Design review of a nanobody against a bacterial gamma-glutamylcyclotransferase family protein

The target is a bacterial protein of the gamma-glutamylcyclotransferase family, or possibly one domain of it. Its site is built mostly from loops and helices, where glutamates lie among tyrosines and leucines.

Target sequence: MALVFVYGTLLRGERNHALLGRASFGGEGRTLPAFELAHMGAYPALVAGGRVAVSGEVWDVDAATLASIDELEEVPTLYQRKRIPLEDGRVVETYLMPSESTTGARRIESGDWKRRAD

Starting nanobody (VHH) sequence: QVQLVESGGGLVRTGGSLRLSCAASGSIFSVSSTKWYRQAPGLQREWIATIYFSGKTEYASSVEGRFTGSRENEETVYLYLNNLEPEDTAVYYCEVRPVKELPRYWGQGTQVTVSS

Predicted complex (target, then binder):
Amino acid sequence: MALVFVYGTLLRGERNHALLGRASFGGEGRTLPAFELAHMGAYPALVAGGRVAVSGEVWDVDAATLASIDELEEVPTLYQRKRIPLEDGRVVETYLMPSESTTGARRIESGDWKRRAD
Amino acid sequence: QVQLVESGGGLVRTGGSLRLSCAASGSIFSVSSTKWYRQAPGLQREWIATIYFSGKTEYASSVEGRFTGSRENEETVYLYLNNLEPEDTAVYYCEVRPVKELPRYWGQGTQVTVSS
């Protein structure tokens, strides 16, 4: 079992949420203000190194679900799965994109994918 | 829907070069990776190259050093075929997966024929 922080297409109400299937909801979460959230069009990318706290959800997933998320995220060539501390002190798995892969993408300064249209 | 078109095949002499393209059409999408395969008559489809979202590339040993892949933009990937040999004669296919999608898509293929 692993705690996964999701912040984009896997959020409740977003197009890939069903992939989390049997996972247990662990509540809302927020990263430290040490990131950027890049708008890649139909999906976001979490980028290390910045001043944004990114909002999302924590889900407790089994190994099979974690493998399915890694496949969706094309780990390790598109996204990299890394452990980070959240504001509340939980250490969670999440998916980061290298900053060079996000060149030219606008930043979502709110840190909230659901408010991307603001 | 995603529609893929391979193009750029043709007849070339041994030692010649071609540029194949794999282009999405119909709607804008981002491609996470593009894989190139080929199938010679009577043989199984063979993986030959992968071009990743980042632009990183990997090649099968049979083509390494002669074939070069590149990502042109969000919709188009090229495969440059250099120093072609008769054994490179095949139908060349691309396979793509759009970013944040699980289904994979294939084109119809483009014929490459290398004569002596």
């Amino acid at each position: 079992m692993a705690l996964v922080f999701v912040y984009g297409t896997l959020l409740r109400g977003e197009r890939n949420h069903a992939l989390l299937g049997r996972a247990s909801f662990g509540g809302e979460g927020r990263t430290l203000p040490a990131f950027e959230l890049a708008h890649m069009g139909a999906y976001p990318a979490l980028v290390a190194g910045g001043r944004v706290a990114v909002s999302g959800e924590v889900w407790d997933v089994d190994a099979a679900t974690l493998a399915s998320i890694d496949e969706l995220e094309e780990v390790p060539t598109l996204y990299q799965r890394k452990r980070i501390p959240l504001e509340d002190g939980r250490v969670v798995e999440t998916y980061l994109m290298p900053s060079e892969s996000t060149t030219g993408a606008r930043r979502i300064e709110s840190g909230d994918w659901k408010r991307r249209a603001d | 829907q995603v529609q893929l078109v391979e193009s750029g095949g043709g007849l070339v002499r041994t030692g010649g070069s071609l540029r194949l393209s794999c282009a999405a059409s119909g709607s804008i999408f981002s491609v996470s990776s593009t894989k190139w395969y080929r199938q010679a008559p009577g043989l199984q489809r063979e993986w030959i190259a992968t071009i990743y979202f980042s632009g990183k590339t990997e090649y099968a040993s049979s083509v390494e050093g002669r074939f070069t892949g590149s990502r042109e933009n969000e919709e188009t990937v090229y495969l440059y075929l250099n120093n072609l040999e008769p054994e490179d004669t095949a139908v060349y296919y691309c396979e793509v997966r759009p970013v944040k999608e699980l289904p994979r898509y294939w084109g119809q293929g483009t014929q490459v024929t290398v004569s002596s």

Residues are numbered sequentially along each chain, without an antibody numbering scheme. All structures and outcomes here are computed, and none has been confirmed by experiment.

The starting binder makes most of its contacts through CDR3, which meets the target's stretch from Glu71 to Glu74 along with Asn16, Tyr43, Leu78 and Tyr79. CDR1 also reaches target Glu74, while CDR2 rests against target Thr77, Leu78 and Ser101. Every mutation is in the binder, and each mutant is made from the running best and compared with it.

Mutant 1. Ser32Pro replaces a CDR1 serine that hydrogen bonds to target Glu74. The mutant is predicted to bind far worse, and the starting design remains the running best. No reliable placement on the target emerges, so there are no new contacts to read. Proline has neither a hydroxyl nor a backbone NH to offer a carboxylate, and its ring may also distort the loop.

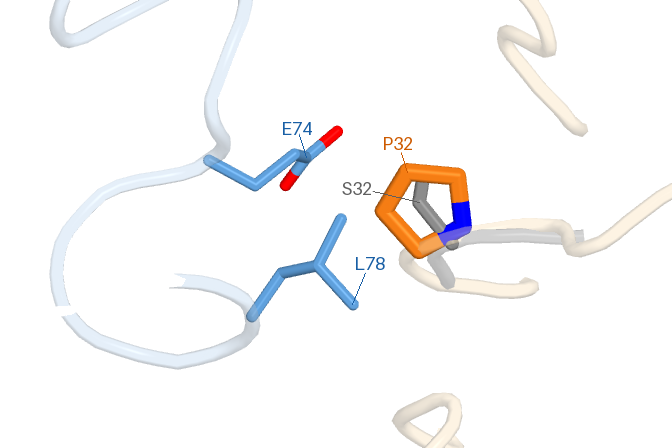
Ser32Pro is laid onto the earlier design's pose beside target Glu74 and Leu78, with the old side chain gray, the new one orange and the target's residues blue. In every panel, a dashed line is a polar contact in that particular model; a bond that most other predictions lack is treated as absent in the text.

Mutant 2. Ser54Asn alters a CDR2 residue that has no consistent contact with the target. The modelled interface improves, and the mutation is carried forward. The asparagine lies against target Thr77, probably because its longer side chain spans a gap that serine leaves open.

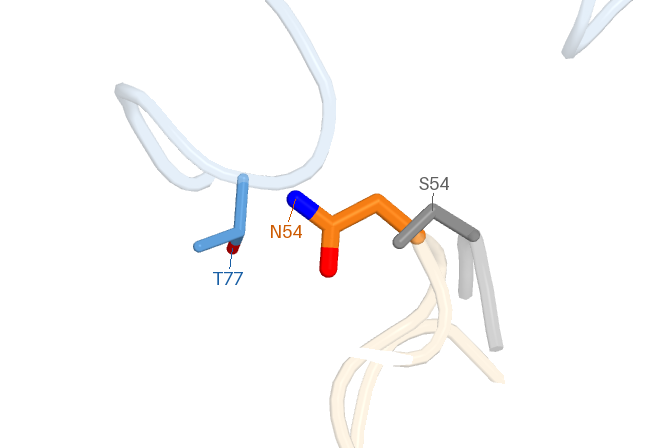
Ser54Asn is shown with target Thr77.

Mutant 3. Ser30Gly in CDR1 comes with Val99Lys, Lys100Gly and Glu101Thr in CDR3. Binder Ser30 and Glu101 only graze target Tyr43 and Leu72, respectively, while binder Val99 sits against target Tyr43 and Leu78. Binder Lys100 forms a salt bridge with target Glu73, lies along target Tyr43 and Tyr79, and hydrogen bonds through its backbone to target Asn16. The calculation strongly disfavors the set, and it is dropped. The complex cannot be modelled with confidence. Removing the well-connected lysine and putting a charge on a hydrophobic contact are both plausible causes, but their effects cannot be separated.

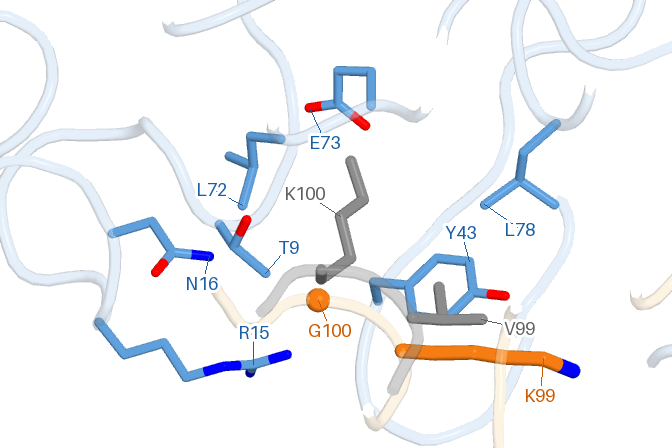
Lys100Gly and Val99Lys are shown among target Thr9, Arg15, Asn16, Tyr43, Leu72, Glu73 and Leu78.

Mutant 4. Ser32Val, Ser33Pro, Asn54Ala and Leu102His span all three CDRs. In the running best, both serines hydrogen bond to target Glu74, the asparagine touches target Thr77, and the leucine rests on target Glu71 and Leu72. Predicted affinity falls steeply, and none of the four is kept. The binder's position is too uncertain to assign contacts. Losing both hydroxyls beside the glutamate is a reasonable suspect, though the other two mutations may share the blame.

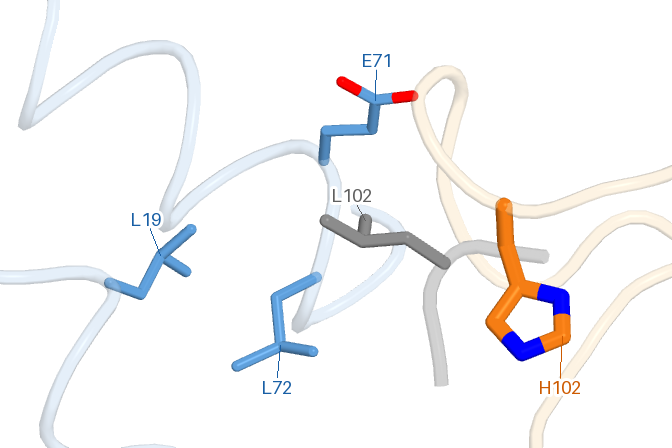
Leu102His is laid onto the earlier design's pose near target Leu19, Glu71 and Leu72.

Mutant 5. Phe29Ser removes a CDR1 aromatic ring that makes no lasting contact with the target. Predicted binding is essentially unchanged, so the running best keeps its phenylalanine. The serine finds no partner either, which suggests that this position contributes little in this version of the loop.

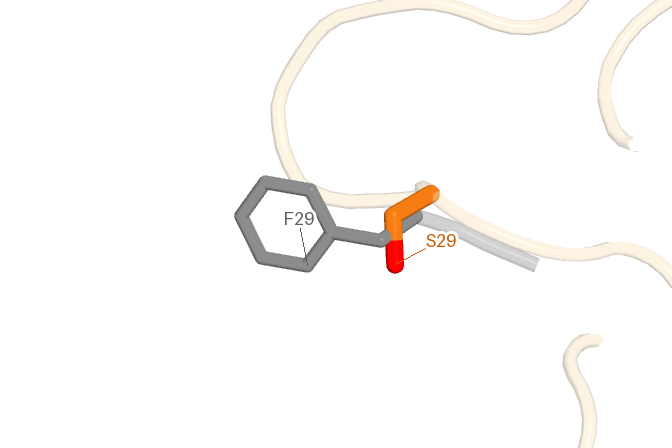
Phe29Ser is shown with no target residue close enough to be drawn.

Mutant 6. Ile28Ser, Phe29Ser, Ser30Gly and Ser33Arg rewrite much of CDR1. Binder Ile28 and Phe29 have no stable contacts, Ser30 brushes target Tyr43, and Ser33 hydrogen bonds to target Glu74. This mutant outperforms the running best in silico, and all four mutations are carried forward. Binder Ser29 now hydrogen bonds to target Arg15 and lies against target Tyr43. Elsewhere in the loop, Ser28 lightly touches target Ala42, Gly30 has no regular partner, and Arg33 leans on target Glu74. Since Phe29Ser alone makes no difference, its new contacts appear to depend on the accompanying mutations, perhaps because smaller neighbours and a flexible glycine let the loop settle differently.

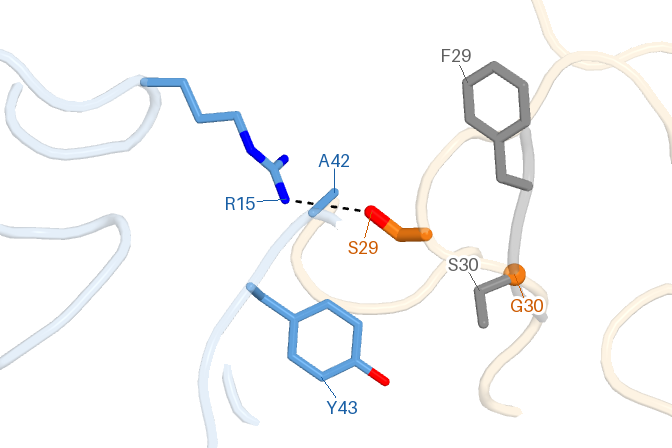
Phe29Ser and Ser30Gly are shown near target Arg15, Ala42 and Tyr43, with the old binder laid onto the new pose.

Mutant 7. Ser29Thr, Tyr52Arg, Phe53Gly and Arg97Lys are made together. The CDR1 serine engages target Arg15 and Tyr43, and the CDR2 tyrosine and phenylalanine cover target Thr77 and Leu78, respectively. The CDR3 arginine forms a salt bridge with target Glu74, hydrogen bonds to the backbone of target Glu71 and Leu72, and rests against that leucine. The modelled interface deteriorates sharply, leaving the running best in place. Lysine keeps the salt bridge but loses the arginine's other contacts, threonine keeps only target Tyr43, and both CDR2 positions disengage. Binder Arg33 also leaves target Glu74, and target Arg15 trades a hydrogen bond with the backbone of binder Lys100 for a salt bridge with binder Glu101. The cost probably reflects losses in several loops.

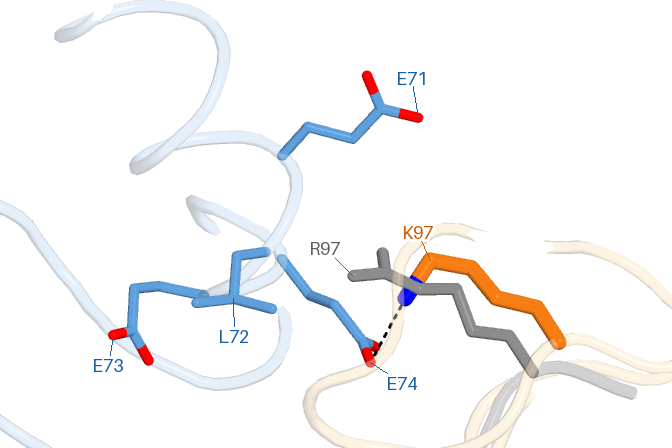
Arg97Lys is shown beside target Glu71, Leu72, Glu73 and Glu74.

Mutant 8. Pro98Phe replaces a CDR3 proline that has no persistent contact with the target. Predicted affinity rises, and the phenylalanine joins the running best. It only skims target Glu74, and binder Arg33 loses its packing against that glutamate, so the contacts do not explain the gain. An effect on the shape or internal packing of CDR3 is possible.

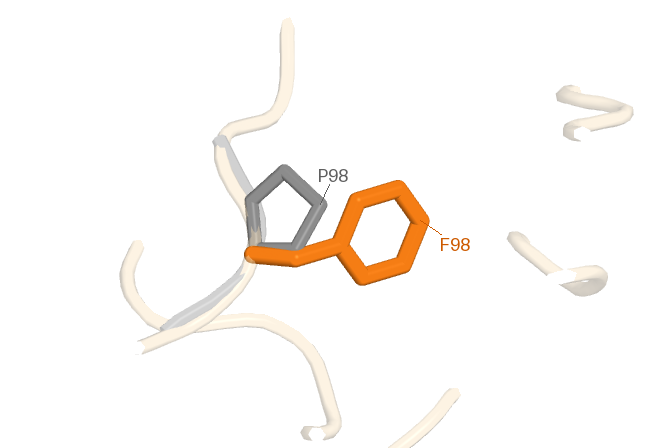
Pro98Phe is shown with no target residue near enough to appear.

Mutant 9. Ser28Met lengthens a CDR1 side chain that just reaches target Ala42. The mutant underperforms by a wide margin in silico and is set aside. Methionine gains no stable contact, while neighbouring binder Ser29 loses both target Arg15 and Tyr43, and binder Phe53 loses target Ser101. The larger side chain seems to disturb the loop arrangement that brings its neighbour to the target.

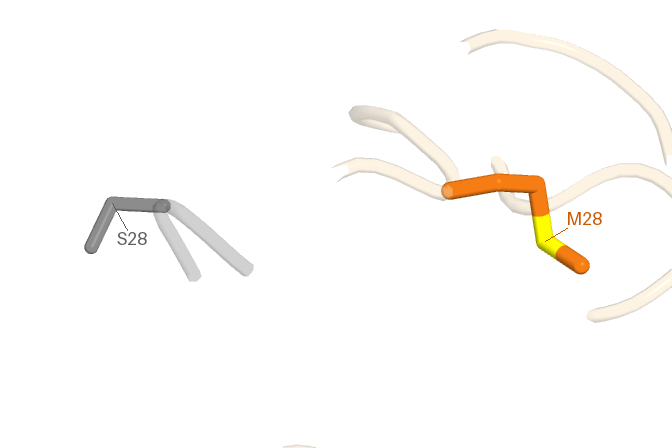
Ser28Met is shown with the old binder laid onto the new pose and no target residue close enough to be drawn.

Mutant 10. Arg97Tyr replaces the CDR3 arginine, which at this stage lies against target Glu74, forms a salt bridge with it and hydrogen bonds to the backbone of target Glu71. The mutation is heavily disfavored by the calculation, and arginine stays. Tyrosine makes only glancing contact with target Glu74. Binder Arg33 picks up a salt bridge to that glutamate, but a charge supplied from CDR1 apparently cannot make up for the lost interactions.

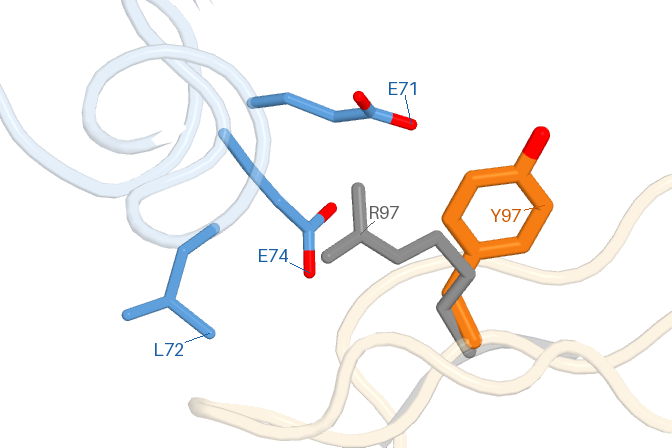
Arg97Tyr is shown with target Glu71, Leu72 and Glu74.

Mutant 11. Arg97Leu puts an aliphatic side chain in place of the same arginine, the link between target Glu74 and the Glu71 backbone. This mutant is predicted to bind much worse and is discarded. Leucine still rests on target Glu74 but makes neither polar interaction, and binder Tyr52 slips off target Thr77. Together with the tyrosine result, this suggests that the position needs arginine's charge and hydrogen bond donors as well as its bulk.

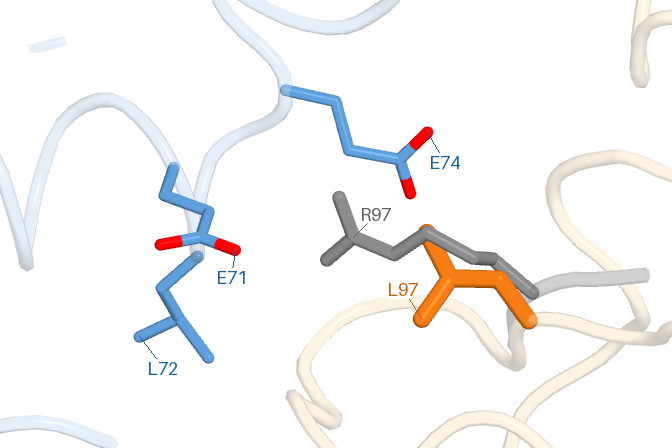
Arg97Leu is shown with target Glu71, Leu72 and Glu74.

Mutant 12. Ser32Phe exchanges the CDR1 hydroxyl that bonds to target Glu74 for an aromatic ring. Predicted affinity falls a long way, so serine is retained. The ring touches target Glu74, Thr77 and Leu78, but the hydrogen bond is gone, as is the packing of binder Arg97 against target Glu74 and of binder Phe53 against target Ser101. It probably crowds its neighbours. As with proline, the result points to a need for a small hydrogen bond donor here.

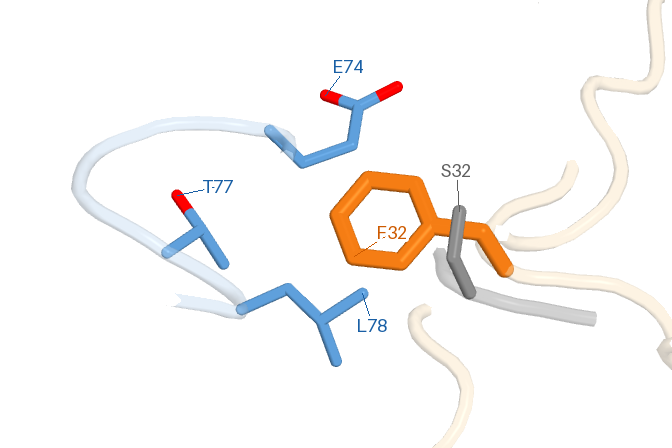
Ser32Phe is shown among target Glu74, Thr77 and Leu78.

Mutant 13. Phe98Ser shrinks the CDR3 residue that skims target Glu74. The modelled interface deteriorates, and the running best keeps phenylalanine. Serine makes the same marginal contact, so direct interactions do not account for the difference. With both proline and serine behind phenylalanine, a large hydrophobic side chain may be helping to support the loop.

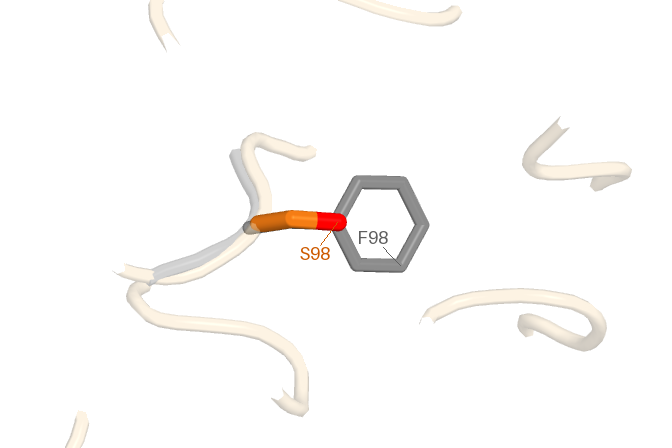
Phe98Ser is shown with no target residue within drawing distance.

Mutant 14. Tyr52His changes the CDR2 ring that lies against target Thr77. The calculation finds little to choose between the two, and tyrosine stays. Histidine keeps the packing and adds a hydrogen bond to the threonine. Binder Asn54 regains a contact with target Thr77 that has lapsed in the running best, binder Arg97 adds a salt bridge to target Glu71, and binder Phe53 loses target Ser101. The added polar contacts may do little more than replace interactions with water.

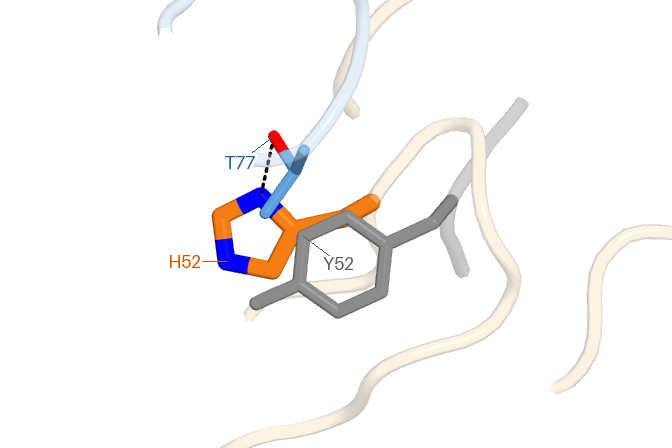
Tyr52His is shown next to target Thr77.

Mutant 15. Arg33His, Tyr52Asn, Phe98Ile and Leu102Phe affect all three CDRs. Binder Arg33 and Phe98 only brush target Glu74, Tyr52 covers target Thr77, and Leu102 rests on target Glu71 and Leu72. Predicted affinity holds about level, and the set is not adopted. The histidine hydrogen bonds to target Glu74, the isoleucine grazes it, and the asparagine makes no regular contact. The new phenylalanine keeps the leucine's partners and extends to target Leu19. Each mutation may be tolerated, or gains and losses may cancel.

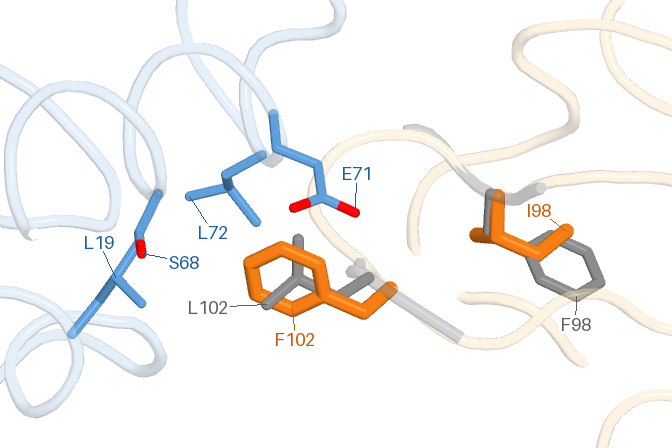
Leu102Phe and Phe98Ile are shown with target Leu19, Ser68, Glu71 and Leu72.

Mutant 16. Tyr52Leu substitutes a branched aliphatic side chain for the ring on target Thr77. In silico the mutant performs much like the running best, which is left unchanged. Leucine sits against the same threonine. Since histidine also serves, this contact seems to need neither the phenol hydroxyl nor an aromatic ring.

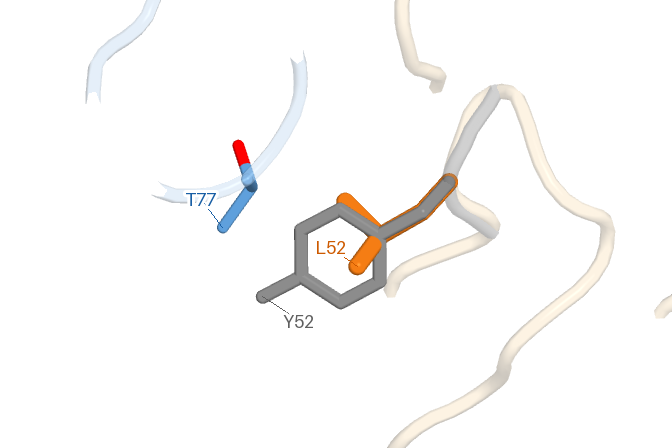
Tyr52Leu is shown next to target Thr77.

Mutant 17. Ser28Tyr, Tyr52Gly, Phe53Leu and Leu102Trp are combined. Binder Ser28 grazes target Ala42, Tyr52 meets target Thr77, Phe53 covers target Leu78 and Ser101, and Leu102 lies on target Glu71 and Leu72. The combination is predicted to bind far worse and is not kept. The new tyrosine reaches target Arg15 and Ala42, and the tryptophan adds target Leu19 and Ser68, but the glycine loses contact and the new leucine shifts to target Glu74 and Thr77. Binder Ser29 loses both its partners. Binder Arg33 and Arg97 form salt bridges with target Glu71, and Arg97 moves its packing there from target Glu74. No single cause is isolated, although the disruption beside binder position 28 echoes Ser28Met.

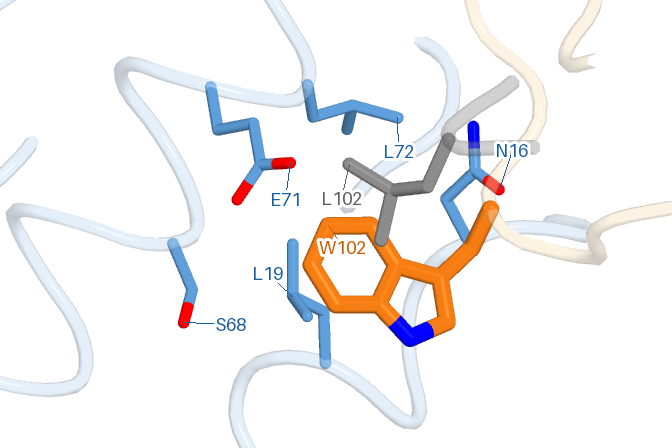
Leu102Trp is shown among target Asn16, Leu19, Ser68, Glu71 and Leu72.

The best design overall is mutant 8, which carries Ile28Ser, Phe29Ser, Ser30Gly, Ser33Arg, Ser54Asn and Pro98Phe. It is predicted to bind far better than the starting nanobody, and its interface is modelled with confidence.

Final sequence: QVQLVESGGGLVRTGGSLRLSCAASGSSSGVSRTKWYRQAPGLQREWIATIYFNGKTEYASSVEGRFTGSRENEETVYLYLNNLEPEDTAVYYCEVRFVKELPRYWGQGTQVTVSS

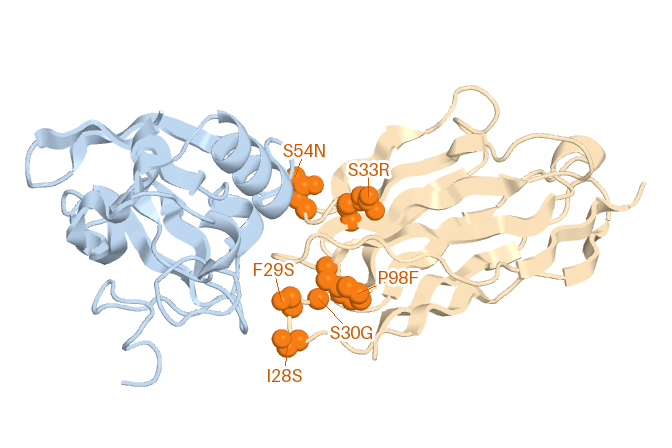
The whole final complex is shown with the target pale blue, the binder pale orange and the side chains that differ from the start as orange spheres.

The predictions favor a binder that meets the target's acidic stretch with well-placed polar groups. The clearest preferences are arginine at binder position 97, linking target Glu74 to the Glu71 backbone, and serine at position 32, hydrogen bonding to target Glu74. In the rest of CDR3, binder Lys100 pairs with target Glu73, binder Glu101 pairs with target Arg15, and binder Val99 and Leu102 supply hydrophobic packing around target Tyr43, Leu78 and Leu72. These four are mutated only in combinations, so their individual importance is less certain.

Around that core, the calculation favors small residues at binder positions 28 to 30, with Ser29 reaching target Arg15 and Tyr43, and a bulky hydrophobic residue at binder position 98 despite its marginal contact. In CDR2 it prefers asparagine to serine at position 54 and accepts tyrosine, histidine or leucine at 52. Binder Phe53, on target Leu78, is probably worth keeping, though it too is only replaced alongside other residues.

The predictions argue against proline or bulk at binder position 32, a large side chain at 28, an uncharged residue at 97, and rewriting positions 99 to 101 at once. Extra contacts are not enough to improve predicted binding, particularly when they displace those that neighbouring residues already make.